An aspartate in a surface loop of shikimate kinase from Cyanophyceae sets a negative charge beside a patch of leucines. The patch is flanked by a helix bearing tyrosines and glutamines and by the proline-rich tail of the chain. This site is the target of a helical minibinder of 89 residues. All structures and outcomes here are computed predictions, plausible but never checked by measurement.

Target sequence: MEDLLKGLNIYLIGMMGTGKSTLAKIIAEIMNYRVLDSDDIIEQLAGTSISNIFAEMGEEEFRKLETQVLGKIAVQTRTVVATGGGIILSNDNWYYLQQGLTIWLDVPTPLLMDRLRSDTRRPLLQNVDLETKLNELLEQRRSLYNEADLHIQINTARPPRAVAEDIIATIPSVLRKPPQIIGENN

Starting binder: MTLEEQKEELIELLKELVKIKDRDSKEYKSTLRKIFKSHKKIVKEFAPEDQRIWRRIKFKIKMRELMENYKNPKEQLKIVIELVESIAQ

Predicted starting complex, target first:
Amino acid sequence: MEDLLKGLNIYLIGMMGTGKSTLAKIIAEIMNYRVLDSDDIIEQLAGTSISNIFAEMGEEEFRKLETQVLGKIAVQTRTVVATGGGIILSNDNWYYLQQGLTIWLDVPTPLLMDRLRSDTRRPLLQNVDLETKLNELLEQRRSLYNEADLHIQINTARPPRAVAEDIIATIPSVLRKPPQIIGENN
Amino acid sequence: MTLEEQKEELIELLKELVKIKDRDSKEYKSTLRKIFKSHKKIVKEFAPEDQRIWRRIKFKIKMRELMENYKNPKEQLKIVIELVESIAQ
């Protein structure tokens, strides 16, 4: 496949439970790109889980580490990056994100609840009404997610590969049209 | 706001960006974010729907070139001119 993105990274953004890591792997496989997950890198560097980082250092320190990791990721090329659900909250992160192709994976709360109901690894979801917390987070974050270049709505449960193929088909179908060449009028 | 007014606003933001020497400053990062938001708004409001993502990709590739040349004012001016011509289309 010709690299129509010229090595731009692809950043998957969206709420927790959207399947960003799984989709990133499939998209990277199809595009012959590398794949990274920013939360996995944070845990690897810290030597502990994100839940423990929150408990021991707090959210503010986690967000600083998240920005540092994103800065290291952003120097890469040809990489599909799964990001944490809160990565869009910082302007320092947007300095990096906006330099790549950003894709918002928009999954409605009922589907997120089905995926997250037994997940104890996400600090912001502990000891709360899951539906109320997800709706609060989404309302706080929606305008920032909507700054993405592509908005992909996933309204029903679908196989991850089908979703990935639709995303990639959207990109190649737009890029298959010859762009107007600067200096030539149509 | 008209398309031409939005294009001029984006051009002025590009001119502001290249005057900022410290890429790590809050001023540089804030200006850069305004540039990408301005371009997104122009594309969303005025570009044909089937060209929107292509225009965003082309802009980001060119902006990467601009940012990579932050120590080379002569090359930055050339890239800004190319961006302005691209926006005018």
């Amino acid at each position: 496949m010709e690299d129509l993105l010229k090595g731009l990274n692809i950043y998957l953004i969206g709420m927790m439970g959207t399947g960003k890591s799984t989709l990133a792997k499939i998209i990277a496989e199809i595009m012959n790109y590398r794949v990274l997950d920013s939360d996995d890198i944070i845990e690897q560097l810290a030597g502990t889980s994100i839940s423990n980082i929150f408990a021991e250092m707090g959210e503010e320190e986690f967000r600083k580490l998240e920005t540092q990791v994103l800065g290291k990721i952003a120097v890469q090329t040809r990489t599909v990056v799964a990001t944490g659900g809160g990565i869009i909250l910082s302007n320092d992160n947007w300095y990096y994100l906006q330099q790549g192709l950003t894709i918002w994976l928009d999954v409605p709360t009922p589907l997120l609840m089905d995926r997250l109901r037994s997940d104890t690894r996400r600090p912001l979801l502990q000891n709360v009404d899951l539906e109320t917390k997800l709706n609060e987070l989404l309302e706080q974050r929606r305008s920032l997610y909507n700054e993405a270049d592509l908005h992909i709505q996933i309204n029903t449960a679908r196989p991850p590969r089908a979703v990935a193929e639709d995303i990639i088909a959207t990109i190649p179908s737009v890029l298959r049209k010859p762009p107007q060449i600067i200096g030539e009028n149509n | 706001m008209t398309l031409e007014e939005q294009k001029e606003e984006l051009i002025e933001l590009l001119k502001e960006l290249v005057k900022i020497k410290d890429r790590d400053s809050k001023e540089y990062k804030s200006t850069l974010r305004k540039i990408f938001k301005s371009h997104k708004k122009i594309v969303k409001e005025f570009a044909p729907e089937d060209q929107r993502i292509w225009r965003r990709i082309k802009f980001k590739i060119k902006m990467r070139e601009l940012m990579e040349n932050y120590k080379n004012p002569k090359e930055q001016l050339k890239i800004v001119i190319e961006l302005v011509e691209s926006i005018a289309q």

The starting binder meets the target with two helices. On helix 2, K29, L32, R33 and F36 lie against the target's W94, Y95 and Q98, while R33 and K40 reach its E147. Helix 3 lays I53, W54, I57 and I61 across nonpolar target residues that include L5, L8, L101, L150 and V174. The binder's R56 and K60 both form salt bridges with the aspartate, target D149. Each round is compared with the working design, the best so far, which at first is this starting binder.

Round 1 tries F36Y/E85L, which ranks about level with the working design and is not kept. On binder helix 2, F36 rests against the target's Q98, and the tyrosine holds that contact and also reaches Q99. The glutamines apparently accept a ring with or without a hydroxyl. Binder position 85, on helix 4, has no lasting contact with the target as either residue.

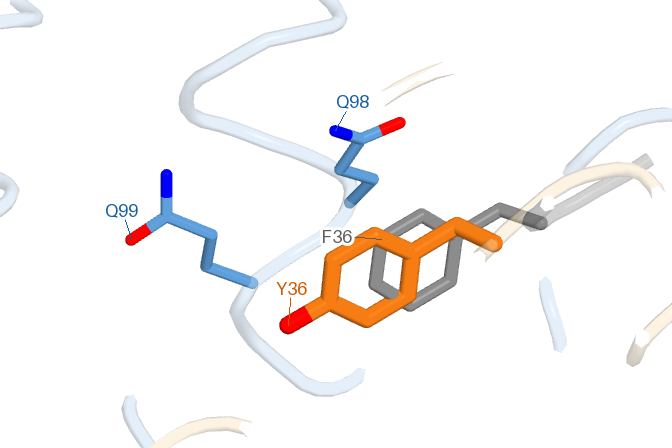
F36Y beside target Q98 and Q99, with the old side chain in gray, the new one in orange and the target's residues in blue. Dashes in these pictures mark polar contacts in a single prediction; the text follows the consensus of the predictions, so the two can differ.

In round 2, K29F ranks lower. The binder's K29, on helix 2, lies along the target's Y95, whereas phenylalanine leaves that ring and only grazes Y96. A long, flexible lysine may settle against the tyrosine in a way that a rigid ring cannot. Elsewhere, binder Q51 and W54 gain contacts with the target's tail, while I53, I57 and M67 part from target D149, L5 and Q99, respectively. The lysine stays.

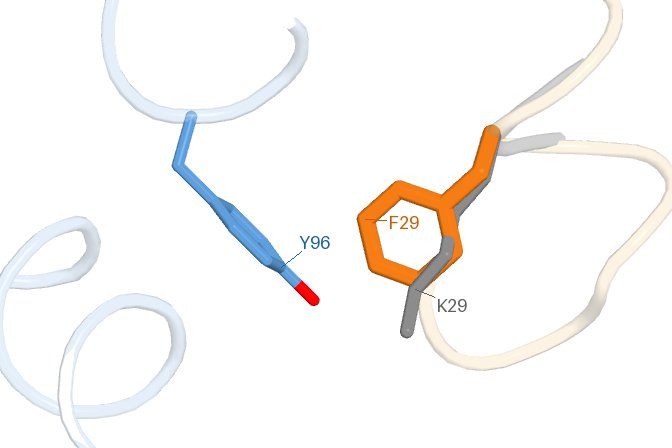
K29F with target Y96, the old binder overlaid on the new pose.

Round 3 takes E85L alone, and the ranking is essentially unmoved. Neither side chain engages the target steadily, so trading a charge for a nonpolar group here seems to matter little. The working design keeps its glutamate.

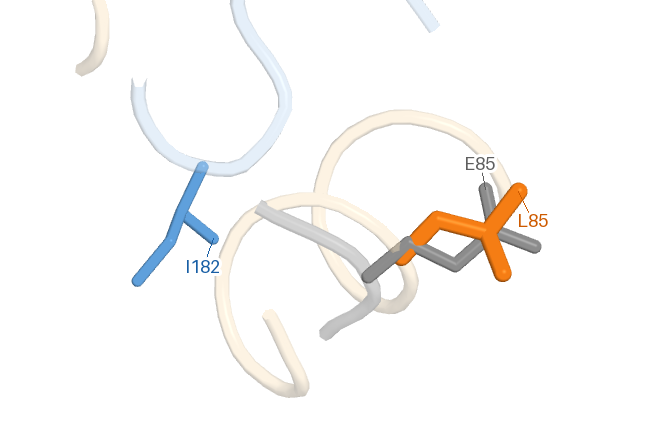
E85L, shown with target I182.

Round 4 brings I53Y/K58P, both on binder helix 3, and the pair ranks far lower. I53 fits among the target's L101, D149, L150 and V174, but tyrosine retains only L150 and V174. Binder I57 also loses target L5, although R64 gains L8. Position 58 makes no regular target contact before or after, but proline lacks the backbone NH that a helix needs for hydrogen bonding. A distorted helix, an oversized ring or both could explain the drop, and neither change is kept.

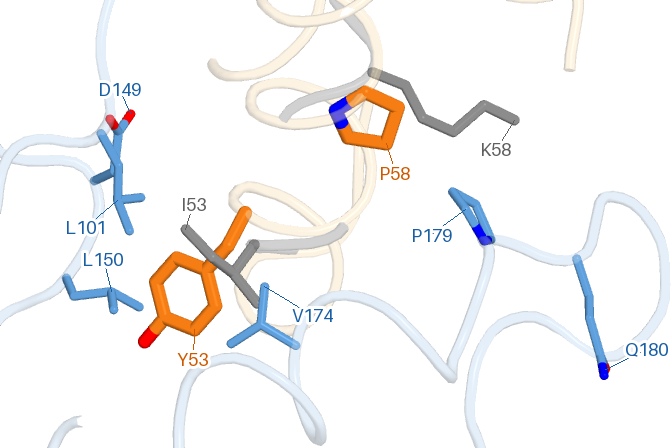
I53Y/K58P with target L101, D149, L150, V174, P179 and Q180.

K40Y/Q89N, in round 5, ranks lower and is set aside. From helix 2, the binder's K40 touches target E147 and hydrogen-bonds to the backbone of A148. Tyrosine keeps neither interaction, and new contacts from binder Q51 and W54 to the target's tail do not make up the difference. Position 89, at the binder's end, stays clear of the target. Losing the lysine's hold on an acidic stretch is the likelier cause, though the changes are not tested separately.

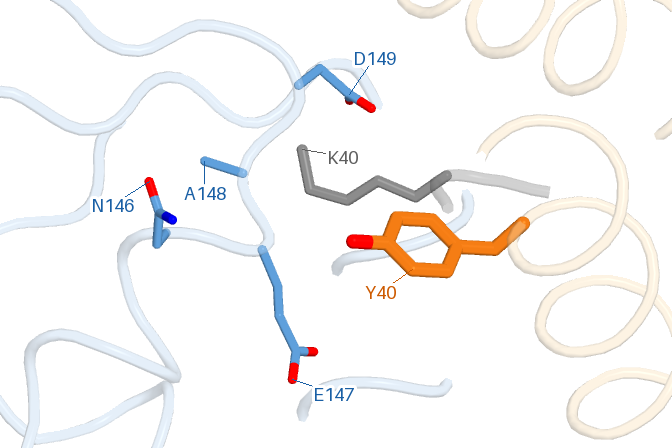
K40Y near target N146, E147, A148 and D149.

With I79A/S86E in round 6, the binder ranks higher, and this becomes the working design. Both positions are on helix 4, and neither has a persistent target contact before or after. Elsewhere, binder K40 gains a salt bridge with target E147, and W54 gains contact with K177 and a hydrogen bond to the backbone of L175. Binder I53, I57 and M67 lose the same contacts as in round 2, so those losses alone do not seem decisive. The benefit may come from how the helices settle together, but the contacts neither explain it nor single out one change.

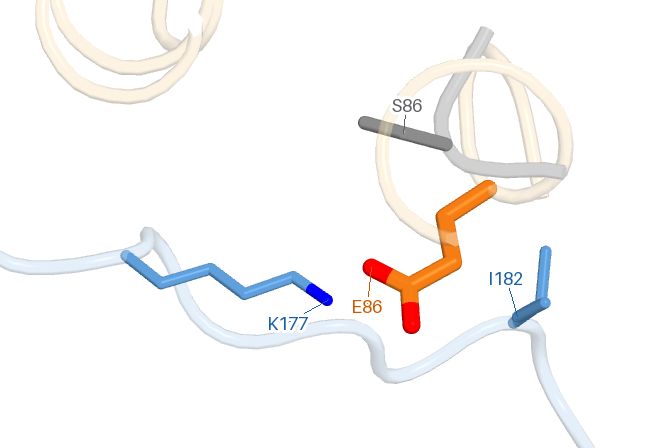
S86E, shown with target K177 and I182.

Round 7 tests F36Y/K60R, and the result ranks far lower. Binder position 36 touches target Q98 and Q99 with either ring. On helix 3, the binder's K60 bridges to target D149 and hydrogen-bonds to the backbone of Q98 and G100, and arginine preserves these bonds. However, binder K40 loses its hydrogen bond to the target's E147 backbone, and I53 loses L150. Since F36Y was tolerated in round 1, suspicion falls on arginine, whose broad head may fit poorly where lysine's compact tip sits. Both changes are dropped.

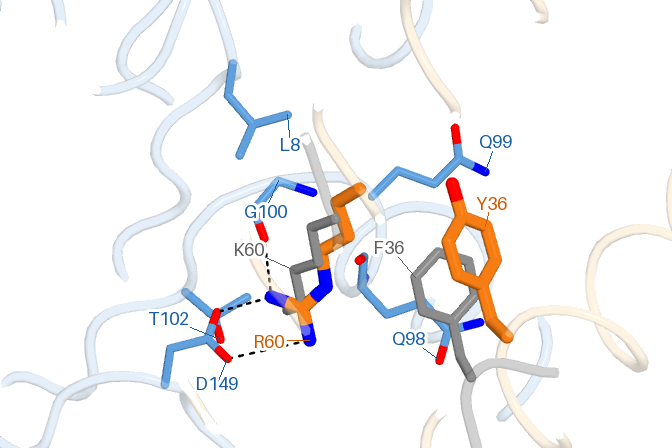
K60R and F36Y among target L8, Q98, Q99, G100, T102 and D149.

For round 8 the change is R64E, which ranks lower. In the working design, R64 on binder helix 3 donates a hydrogen bond to the backbone of target Q76. Glutamate cannot donate to a carbonyl, and it only brushes the target's L8 and T77. The binder also moves on the site, with I53 trading target V174 for P172 and W54 losing its bond to L175. The arginine, which is retained, probably helps anchor this end of the helix.

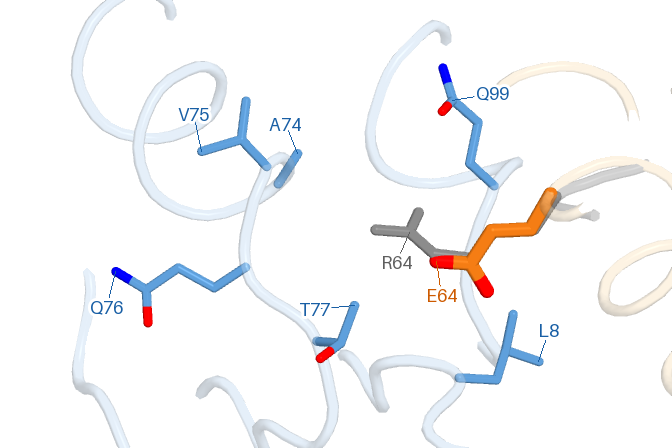
R64E with target L8, Q76, T77 and Q99.

I53W/R55M follows in round 9 and ranks lower than the working design, which stands. Methionine removes a positive binder charge from near the target's K177, which ought to ease repulsion. Tryptophan keeps target L150, gives up V174 and adds L101, D149 and I171. Yet the binder sits differently, and its R33 and K40 lose their salt bridges to target D92 and E147. Together with round 4, this suggests that a large ring at position 53 is hard to accommodate, although each ring arrives with a second change.

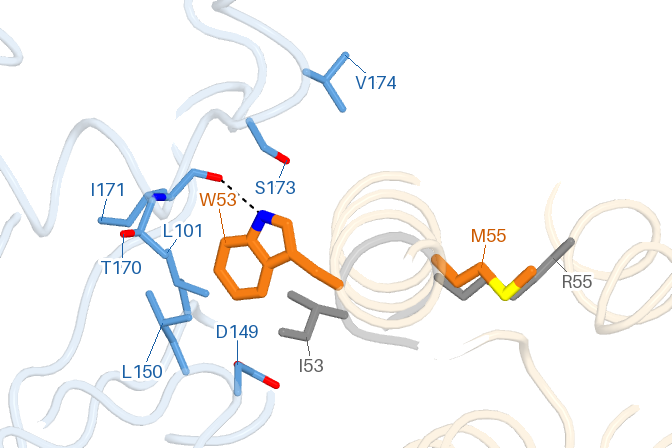
I53W/R55M with target L101, D149, L150, I171 and V174.

Round 10, W54F, ranks neither higher nor lower. On binder helix 3, W54 lies along the target's tail from V174 to K177 and hydrogen-bonds to the L175 backbone. Phenylalanine has no donor in its ring and makes only glancing contact with V174. The binder repositions, with R33 gaining a hydrogen bond to target Q98 and I53 regaining D149. These gains may offset the loss, so the tryptophan looks replaceable in this design, though it remains in place.

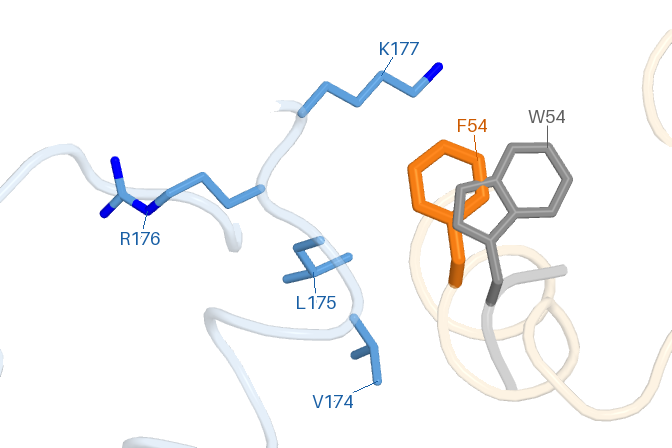
W54F against target V174, L175, R176 and K177.

In round 11, L32V ranks higher and is carried forward. Leucine and valine both meet the target's Y95 from binder helix 2, so the visible differences lie elsewhere. Binder R33 gives up its salt bridge with target D92 and touches N91, Q51 gains a hydrogen bond to the P179 backbone, and I53 moves from V174 to P172. Binder W54 loses its bond to target L175 and now bonds to the backbone of S173 and R176. The shorter side chain plausibly lets the binder settle better across the whole site.

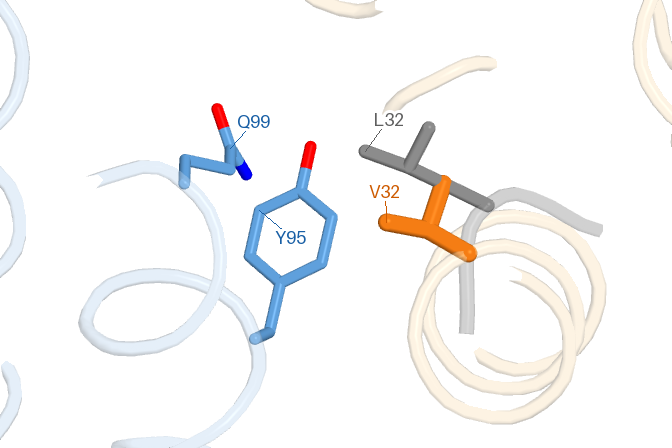
L32V beside target Y95 and Q99.

Round 12 revisits the position with V32T, and the two designs rank about equally. Threonine has nearly the shape of valine, with a hydroxyl in place of a methyl, and it keeps the contact with target Y95. A short, branched shape therefore seems to count for more here than a purely nonpolar surface. Valine stays.

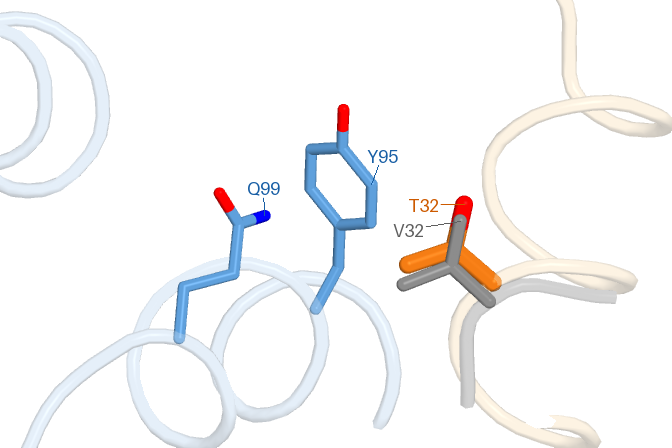
V32T beside target Y95 and Q99.

The pair in round 13 is D50E/W54Y, and it ranks lower. On binder helix 3, D50 skims the target's P179, Q180 and I181, and glutamate loses even that. Tyrosine still lies along the tail, from L175 to P178, but lacks the tryptophan's hydrogen bonds to the S173 and R176 backbone. Binder Q51 also loses its bond to target P179. A looser hold on the tail is a reasonable explanation, but W54F was tolerated in an earlier design and D50E may share the responsibility. Neither change is adopted.

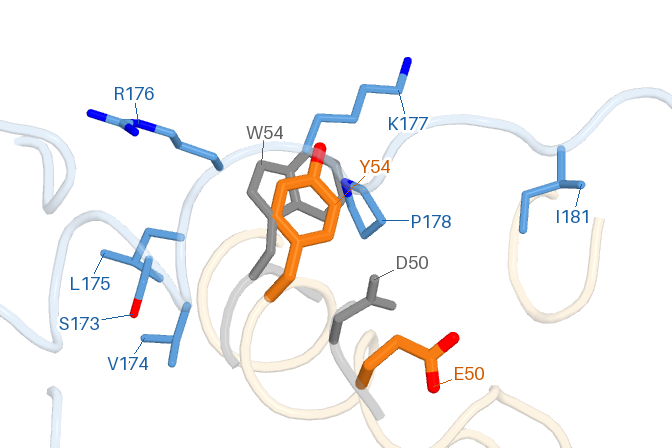
D50E/W54Y along the target's tail, including S173, V174, L175, R176, K177 and P178.

Round 14 applies F36Y alone, with no appreciable change in rank. Both rings rest on the target's Q98 and Q99, and binder Q51 merely loses contact with P178. This strengthens the inference that K60R drove the drop in round 7, although the working design has changed since then. Phenylalanine is retained.

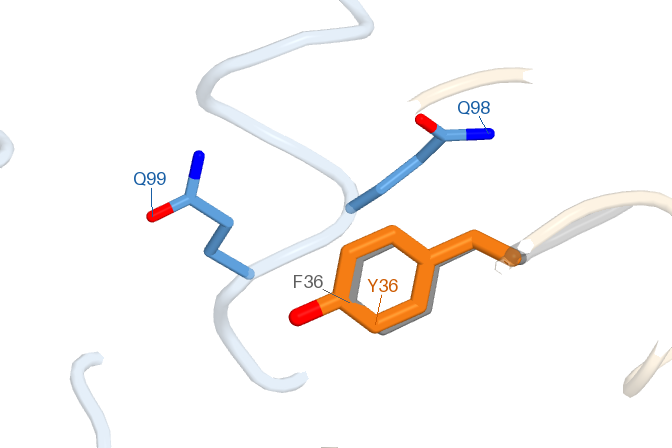
F36Y against target Q98 and Q99.

Round 15 combines R23K/K40Q, which ranks on a par with the working design and is not taken up. Binder position 23, in a loop, has only a faint contact with target Y95 as either basic residue. Glutamine at binder position 40 gives up the salt bridge with target E147 but keeps the hydrogen bond to its backbone. Set beside the tyrosine of round 5, this suggests that the backbone bond matters more than the charge.

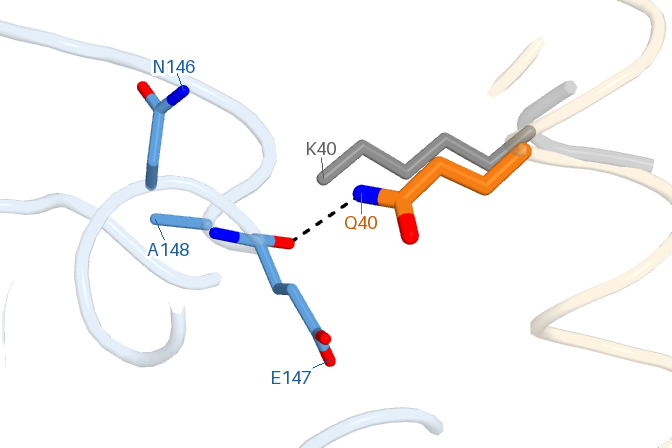
K40Q with target N146, E147 and A148.

The best design overall is the one from round 11, carrying L32V/I79A/S86E. It ranks far higher than the starting binder, and its interface is predicted with confidence.

Final binder: MTLEEQKEELIELLKELVKIKDRDSKEYKSTVRKIFKSHKKIVKEFAPEDQRIWRRIKFKIKMRELMENYKNPKEQLKAVIELVEEIAQ

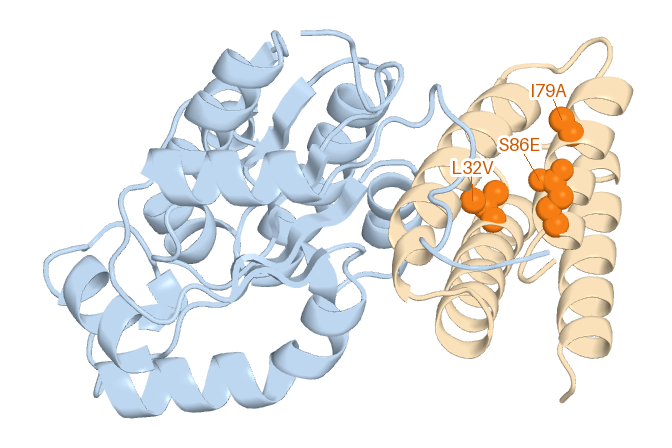
The whole final complex, with the target in pale blue, the binder in pale orange and the side chains that differ from the start as orange spheres.

Against this target, the predictions favor a helix 2 that meets target Y95 with lysine at binder position 29 and a short, branched valine or threonine at 32, with R33 alongside. Phenylalanine or tyrosine at binder position 36 suits the target's Q98 and Q99. Position 40 does well with a flexible donor, lysine or glutamine, that reaches the target's E147 backbone.

On helix 3, the modelled interface rests on isoleucines at 53, 57 and 61, which cover the target's nonpolar patch, and on R56 and K60, which pair with its D149. Binder K60 and R64 also bond to the target's backbone, as Q51 and W54 do along its tail. Of these, positions 51, 56, 57 and 61 are never varied, so their roles are read from contacts alone. Away from the interface, the predictions favor A79 and E86 together. They disfavor phenylalanine at 29 and glutamate at 64. Less certainly, because these come in paired changes, they argue against arginine at 60, large rings at 53, tyrosine at 40, D50E with W54Y, and a proline within helix 3.